A single tryptophan stands among the phenylalanines and leucines of a largely helical, hydrophobic site on a phospholipid/glycerol acyltransferase domain-containing protein from an unclassified Verrucomicrobiota bacterium. The binder set against it is an 84-residue miniprotein.

Target sequence: MSDLSYRFGAFCTRVFTTLFTRKHISGLEHIPREGGCLIMANHISHFDPNVLGMSTPLCGRCIDYMADLPLLKIPVVGPILKSWNAFPIDRTKLIDRASIRIALERLNAGRVVGIFPERGLRYGEKSILGGAELAVGSAALWQMAKVPLVPAVILGSDQFYQWRNLFRRPLLVVRYGPILAAPAEDETREAARDRLVAAIRQLYAEVVSERNPQPHEFPQCPQERFAQR

Starting binder sequence: SLYYDDDENDPAWIAFKKLLKKGKKKGKGLKIVLKFFFNFFKALFFFFEFIDKPEKLKKFFSSKNFKKFLSSLKAFLKFIKSDD

Computed backbone of the complex, before any changes:
Amino acid sequence: MSDLSYRFGAFCTRVFTTLFTRKHISGLEHIPREGGCLIMANHISHFDPNVLGMSTPLCGRCIDYMADLPLLKIPVVGPILKSWNAFPIDRTKLIDRASIRIALERLNAGRVVGIFPERGLRYGEKSILGGAELAVGSAALWQMAKVPLVPAVILGSDQFYQWRNLFRRPLLVVRYGPILAAPAEDETREAARDRLVAAIRQLYAEVVSERNPQPHEFPQCPQERFAQR
Amino acid sequence: SLYYDDDENDPAWIAFKKLLKKGKKKGKGLKIVLKFFFNFFKALFFFFEFIDKPEKLKKFFSSKNFKKFLSSLKAFLKFIKSDD
Repeated sequence: MSDLSYRFGAFCTRVFTTLFTRKHISGLEHIPREGGCLIMANHISHFDPNVLGMSTPLCGRCIDYMADLPLLKIPVVGPILKSWNAFPIDRTKLIDRASIRIALERLNAGRVVGIFPERGLRYGEKSILGGAELAVGSAALWQMAKVPLVPAVILGSDQFYQWRNLFRRPLLVVRYGPILAAPAEDETREAARDRLVAAIRQLYAEVVSERNPQPHEFPQCPQERFAQR
Repeated sequence: SLYYDDDENDPAWIAFKKLLKKGKKKGKGLKIVLKFFFNFFKALFFFFEFIDKPEKLKKFFSSKNFKKFLSSLKAFLKFIKSDD
């Protein structure tokens, strides 16, 4: 395991975010110090794996993420991602059984696996934060793995698409919430999905109430941000 | 507490400040540290232009910006190991 590479990347990311954002990381006490667990968060930026991943080494854990299969084949990029414990996903498939199997193996080995259940970047009304429904299948891995889940919310990582935003030192928030117990044997996938959505929405409400984001600090897709220049 | 809302308690920030102090004491050390973070930042924002385009992403890793980042990374790693 090359945790040194991971921790160096986390170090660089934390220095960067300290310089260029008003960074707030909270709720790390909810992440189990040992044993397999899932972390699931909203997804607003290609930087979200780095934003979550910069924080969890502070509590001794590194998050394993899926990486698109084409990225893993690129020289330099592939080895770097593998040194950060990334594992492949073939997004041309509706269900990638190989990726699910690897995720289960990582969880059974006591590792933390990070998932963005929305399966893409979501903004505004299309985000679960804005009221969109989460597909029931998004809880499938959690149900299969039977591990605890730490919900998380990310705000501000979408600002990184425009370097000029960083001169305003925008708000950047990562908040982890209380552990959600593994789905019970008789719990439906729909009920597990609903517990996950409710937890993420509760964290979002807490962050908004505590940090009072400015209008431009709420998640926006890059196209909308460029138009508002 | 394990909350890092306060930059003063972030181990990465503490380590960064120590590197700046070490750099001030060590000839070209401050320049090495600042050049690394400047090149890291520049490469990072240049990388974003290519993140969704795998074939163009290969061009990023042969670019002048990335090569400057790698050169400054090498000097930085050598510097942080000095006197450690």

All structures and effects on binding described here are computed predictions, not measurements. Each variant is compared with the parent sequence, the best design up to that point, and every change is made in the binder.

Trp13Tyr/Lys59Ser is expected to reduce affinity sharply. Trp13, in the binder's first helix, rests against target Thr18 and Leu19, while Lys59 has no stable partner. Losing the broad indole surface is a plausible cause, but the variant cannot be placed reliably and the changes are not separated.

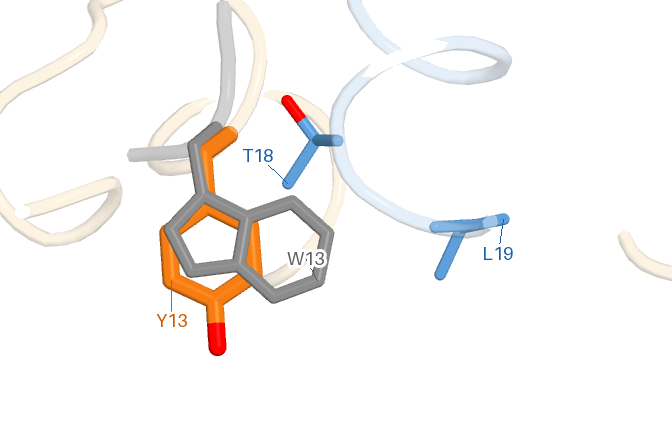
Trp13Tyr beside target Thr18 and Leu19, with the old side chain gray, the new one orange and target residues blue. Throughout, dashed lines are the polar contacts of just the one model drawn; the description keeps to bonds found in a majority of the models.

Phe45Leu performs on a par with the parent sequence in silico. In the second helix, Phe45 reaches target Phe16, Trp163 and Leu166; leucine retains only Trp163. New contacts, from binder Phe48 to target His46 and binder Leu57 to target Leu71, may compensate. The change is not kept.

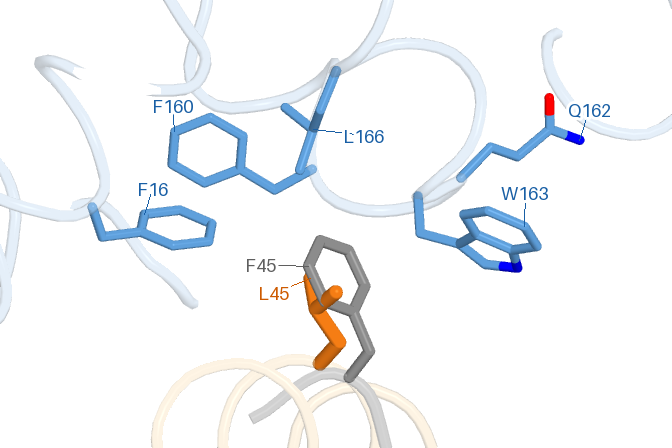
Phe45Leu with target Phe16, Phe160, Trp163 and Leu166.

Leu44Met is expected to enhance affinity and gives a new parent sequence. Both side chains extend from the second helix to target Phe16 and Phe47, so the contacts do not explain the gain. Flexible, polarizable methionine may simply fit these rings better than branched leucine.

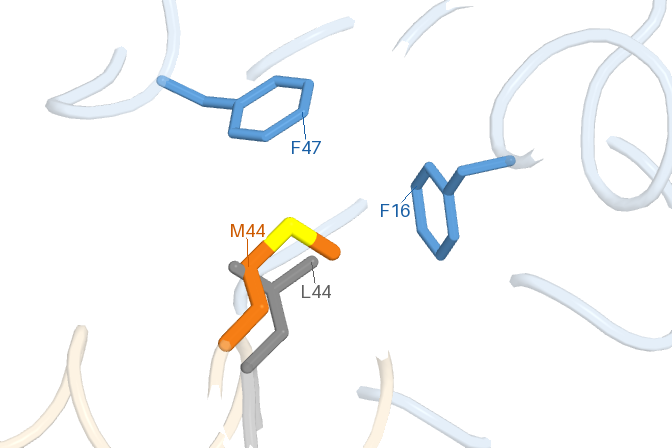
Leu44Met with target Phe16 and Phe47.

Phe16Trp/Ile51Leu underperforms badly in silico. In the parent sequence, Phe16 of the first helix meets target Val15, and loop residue Ile51 meets target His46. Both replacements are hydrophobic but differ in bulk or branching; without a dependable model of the complex, neither can be singled out.

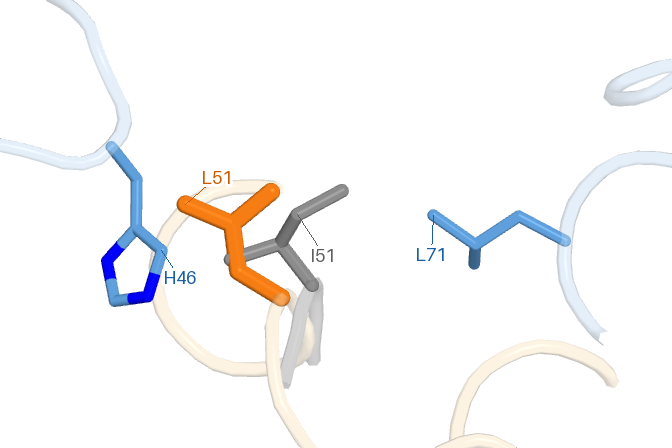
Ile51Leu near target His46 and Leu71, with the variant laid onto the earlier design's pose.

With Ala12Val/Phe61Asn, affinity is expected to fall. Valine preserves alanine's contacts with target Phe11 and Arg14. Loop residue Phe61 lies against target Val77, whereas asparagine touches Pro75 and Val76 and hydrogen-bonds to the Pro75 backbone. That bond may repay a lost hydrophobic ring poorly, though valine, a weaker helix former, could share the blame.

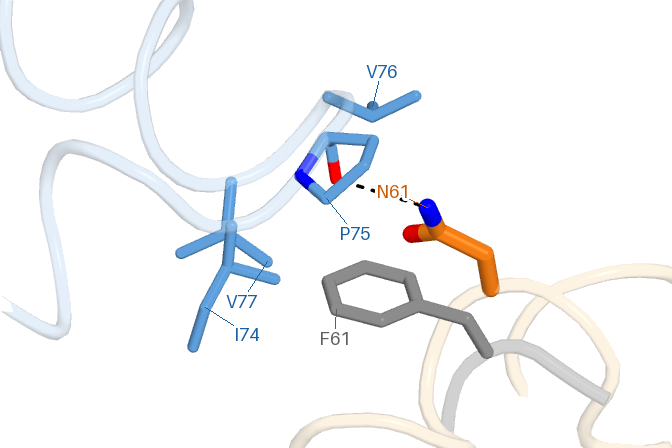
Phe61Asn beside target Ile74, Pro75, Val76 and Val77.

Phe40Arg underperforms in silico. Phe40 covers target Cys12 from the second helix, but arginine only grazes it, and the salt bridge from binder Asp7 to target Arg169 disappears. A charged group is probably ill suited to this nonpolar patch.

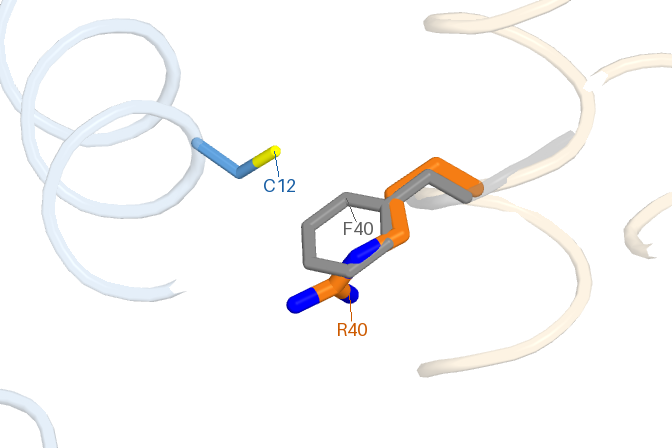
Phe40Arg next to target Cys12.

A large reduction in affinity is expected for Asp7Glu/Phe37His/Phe76Met, which yields no trustworthy binding geometry. Before the changes, Asp7 touches target Thr18 and pairs with Arg169, Phe37 covers target Phe11, Cys12 and Val15, and Phe76 meets target Phe8. Polar histidine on the second helix's hydrophobic face is a likely, though unisolated, culprit.

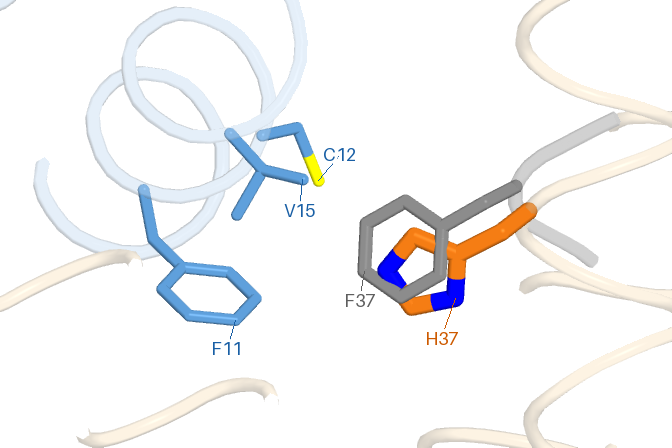
Phe37His with target Phe11, Cys12 and Val15.

Tyr4Leu/Asp52Leu/Pro54Leu is expected to reduce affinity. Leu4 keeps tyrosine's backbone hydrogen bond to target Ile25 and its contact with Leu58, but loses Leu28. Leu52 reaches target Pro222 and Phe226, and Leu54 meets target Pro70, where the original residues made only glancing contacts. The added nonpolar contact brings no net benefit, for reasons that remain unclear.

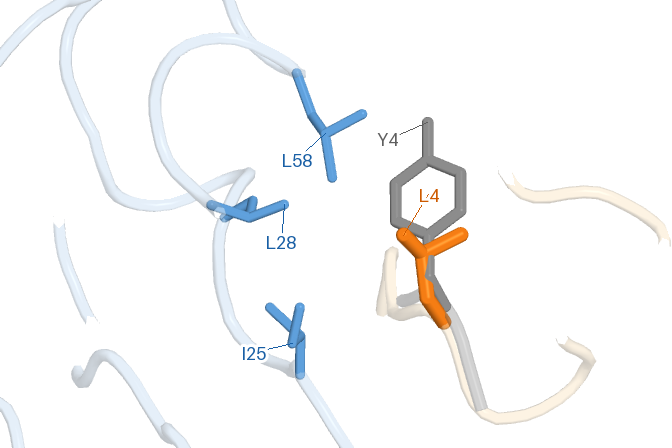
Tyr4Leu beside target Ile25, Leu28 and Leu58.

Pro11Ala/Phe37Leu falls far behind the parent sequence in silico, and its placement is uncertain. The changes remove the proline that touches target Leu58 and the ring spanning target Phe11, Cys12 and Val15. Leucine may be too small for that patch, although the lost proline could also matter.

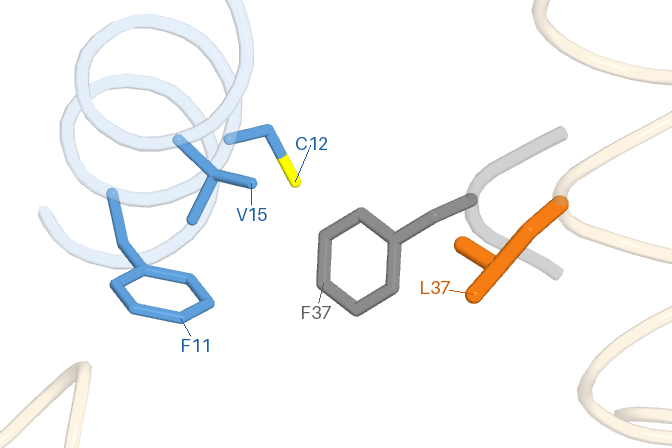
Phe37Leu with target Phe11, Cys12 and Val15.

Asp7Glu/Phe48Met/Asp52Glu outperforms in silico and becomes the parent sequence. Phe48 touched target His46 and Phe47; methionine reaches among target Phe16, Phe47, Phe160, Trp163 and Leu166. Where Asp52 only brushed target His46, the longer Glu52 lies against His46 and Tyr161 and forms a salt bridge with Arg225. Glu7 keeps target Thr18 but loses Arg169. The new contacts at 48 and 52 offer a plausible joint explanation.

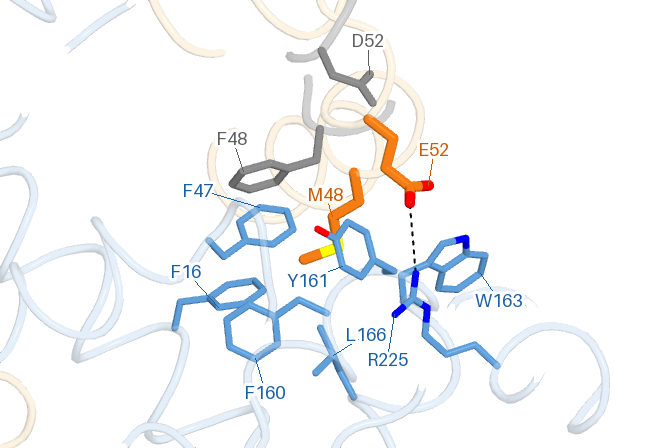
Phe48Met and Asp52Glu among target Phe16, Phe47, Phe160, Tyr161, Trp163, Leu166 and Arg225.

Phe37Ala is expected to reduce affinity greatly. The ring covered target Phe11 and Val15, whereas the methyl group makes no lasting contact. Binder Phe16 now reaches target Phe11, evidently without making up the loss. This isolated change, consistent with the histidine and leucine variants, suggests that position 37 needs a large hydrophobic ring.

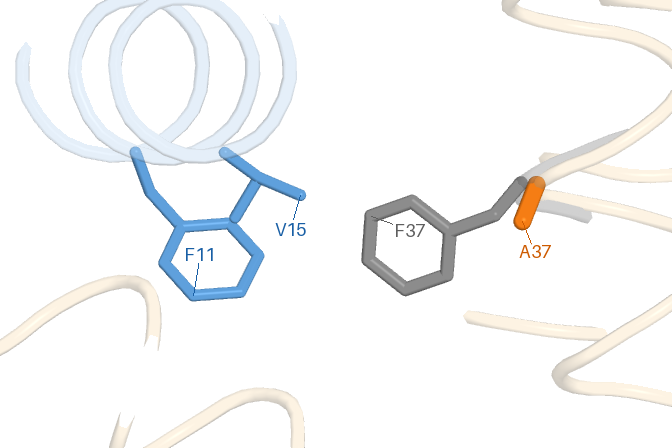
Phe37Ala beside target Phe11 and Val15.

Leu2Phe leaves predicted affinity essentially unchanged and is set aside. Near the binder's amino terminus, leucine touches target Leu28 and makes a backbone hydrogen bond to Glu29. Phenylalanine instead leans on Glu29 and Arg33, apparently an even exchange.

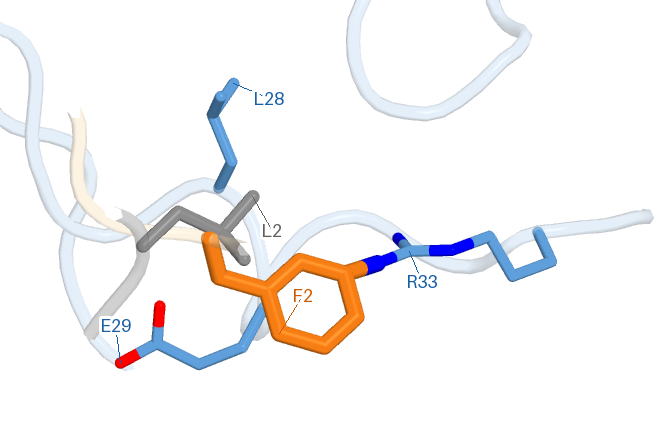
Leu2Phe near target Leu28, Glu29 and Arg33.

Phe16Trp/Phe45Tyr underperforms by a wide margin in silico. Binder Trp16 meets target Phe11 instead of Val15. Tyr45 hydrogen-bonds to the target's Phe160 backbone and keeps Trp163 and Leu166, but gives up target Phe16, Phe20 and Phe167. The binder shifts, and its Asp10 loses the salt bridge to target Lys23. Both variants containing Trp16 fare very poorly, hinting at excess bulk, though neither isolates it.

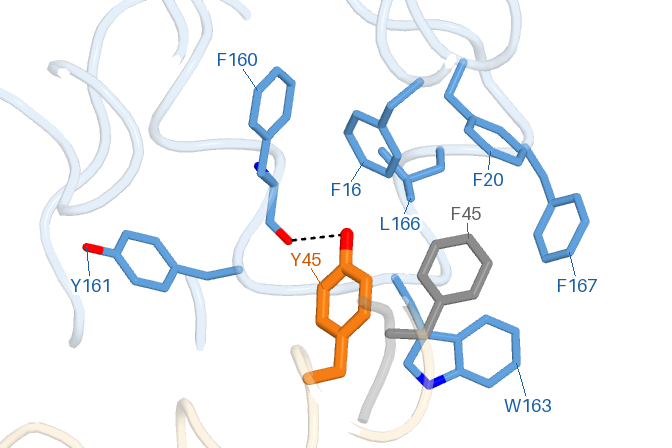
Phe45Tyr among target Phe16, Phe20, Phe160, Tyr161, Trp163, Leu166 and Phe167.

For Phe45Leu/Ile51Val/Lys53Asp, the expectation is reduced affinity. Leu45 again retains only target Trp163, and Val51 keeps target His46 while losing Phe47 and Tyr161. Position 53 has no stable partner either way. Binder Met48 also loses target Phe16 and Leu166. Since Leu45 was tolerated earlier, the cost may arise from shrinking nearby side chains together, or from the new setting around Met48.

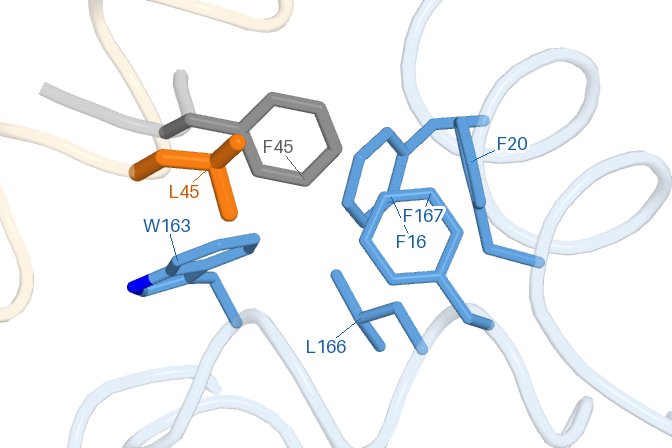
Phe45Leu with target Phe16, Phe20, Trp163, Leu166 and Phe167.

Phe36Asn/Phe41Ile/Glu52Asn is expected to reduce affinity severely. Asn36 abandons target Phe8 and Cys12, while Ile41 keeps target Phe16 and Phe20 but misses Leu19. Asn52 loses glutamate's contacts with target His46 and Tyr161 and its salt bridge to Arg225. Hydrophobic coverage and charge pairing decline together, so their shares are unknown.

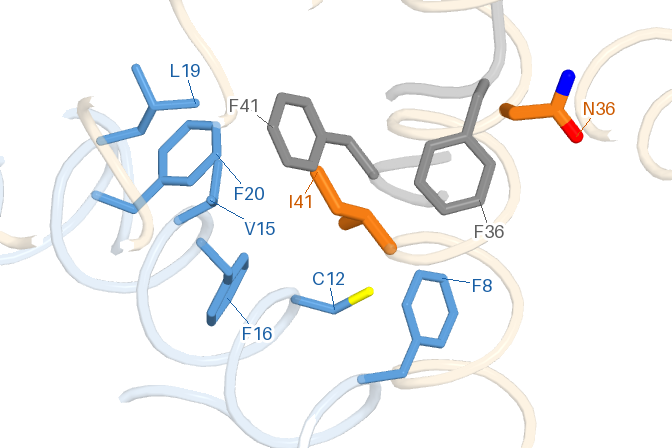
Phe41Ile and Phe36Asn along target Phe8, Cys12, Val15, Phe16, Leu19 and Phe20.

Leu57Met matches the parent sequence in silico and is not carried forward. Leucine, in the third helix, only skims target Leu71, and methionine finds no consistent partner. There seems to be little at stake at this peripheral position.

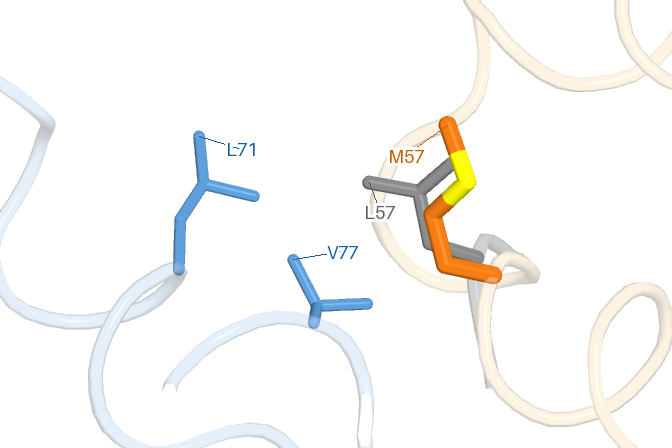
Leu57Met near target Leu71 and Val77.

Glu7Ile underperforms in silico. Both residues touch target Thr18, but with isoleucine in this loop, binder Asp10 loses its salt bridge to target Arg14 and binder Leu2 its hydrogen bond to target Glu29. The cost may therefore be indirect, through disturbance of neighboring polar contacts.

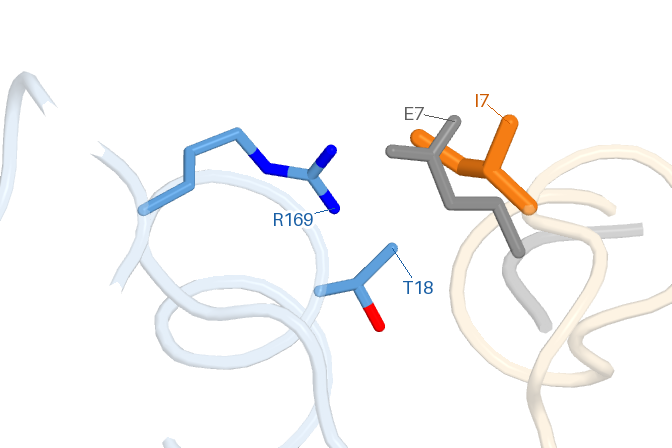
Glu7Ile beside target Thr18 and Arg169.

Glu49Met/Ile51Val is expected to enhance affinity, and both changes are kept. Glu49, in the second helix, had no stable partner, whereas methionine lies against target Tyr161. Val51 keeps target His46 and exchanges Phe47 and Tyr161 for Leu71. Methionine may cover the tyrosine that valine vacates, which would fit the poorer result of the earlier Val51 variant, but neither change is tested alone.

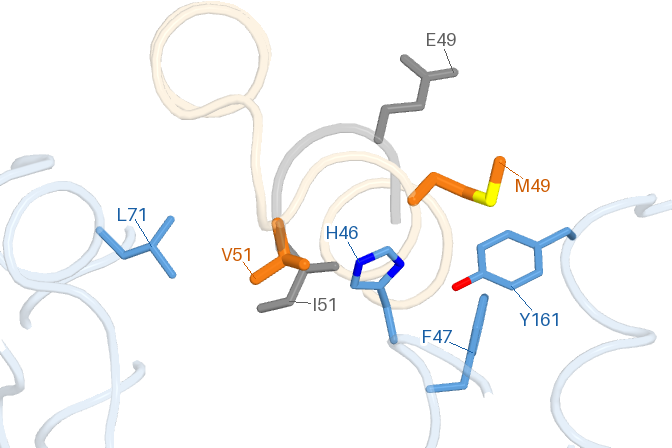
Ile51Val and Glu49Met with target His46, Phe47, Leu71 and Tyr161, the old binder laid onto the new pose.

This last variant is the best overall. It carries Asp7Glu/Leu44Met/Phe48Met/Glu49Met/Ile51Val/Asp52Glu, greatly outperforms the starting design in silico, and has a confidently modelled interface.

Final binder sequence: SLYYDDEENDPAWIAFKKLLKKGKKKGKGLKIVLKFFFNFFKAMFFFMMFVEKPEKLKKFFSSKNFKKFLSSLKAFLKFIKSDD

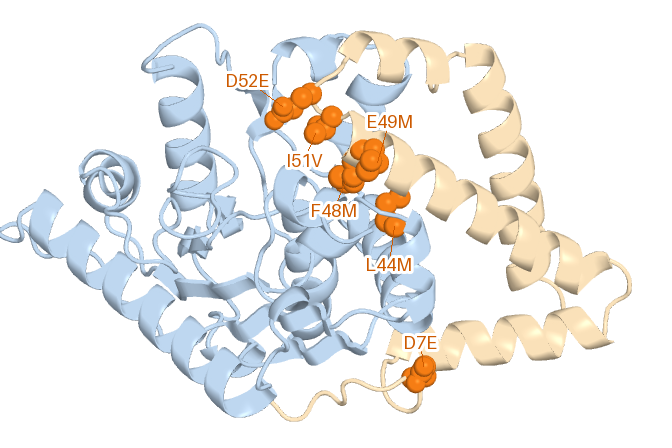
The final complex, with the target pale blue, the binder pale orange and side chains that differ from the start as orange spheres.

The predictions favor a binder whose second helix lays aromatic rings along the target's hydrophobic stretch from Phe8 to Phe20. Binder Phe37 has the clearest support, followed by Phe40; evidence for Phe36 and Phe41 comes only from combined changes, as it does for Trp13 and Phe16 in the first helix. Farther along, methionine is favored at binder position 44, against target Phe16, and features in improved combinations at 48 and 49, against target Phe47 and Tyr161. Position 45 presents a hydrophobic side chain to target Trp163, with phenylalanine the safer choice.

At the margins, the predictions favor acidic binder residues: in the final model, Glu7 pairs with target Arg169, Asp10 pairs with Arg14 and Lys23, and Glu52 hydrogen-bonds to His46. Positions 2 and 57 tolerate the hydrophobic swaps tried. The predictions argue against small or polar side chains on the aromatic face, against isoleucine at position 7 and, less certainly, against tryptophan at binder position 16.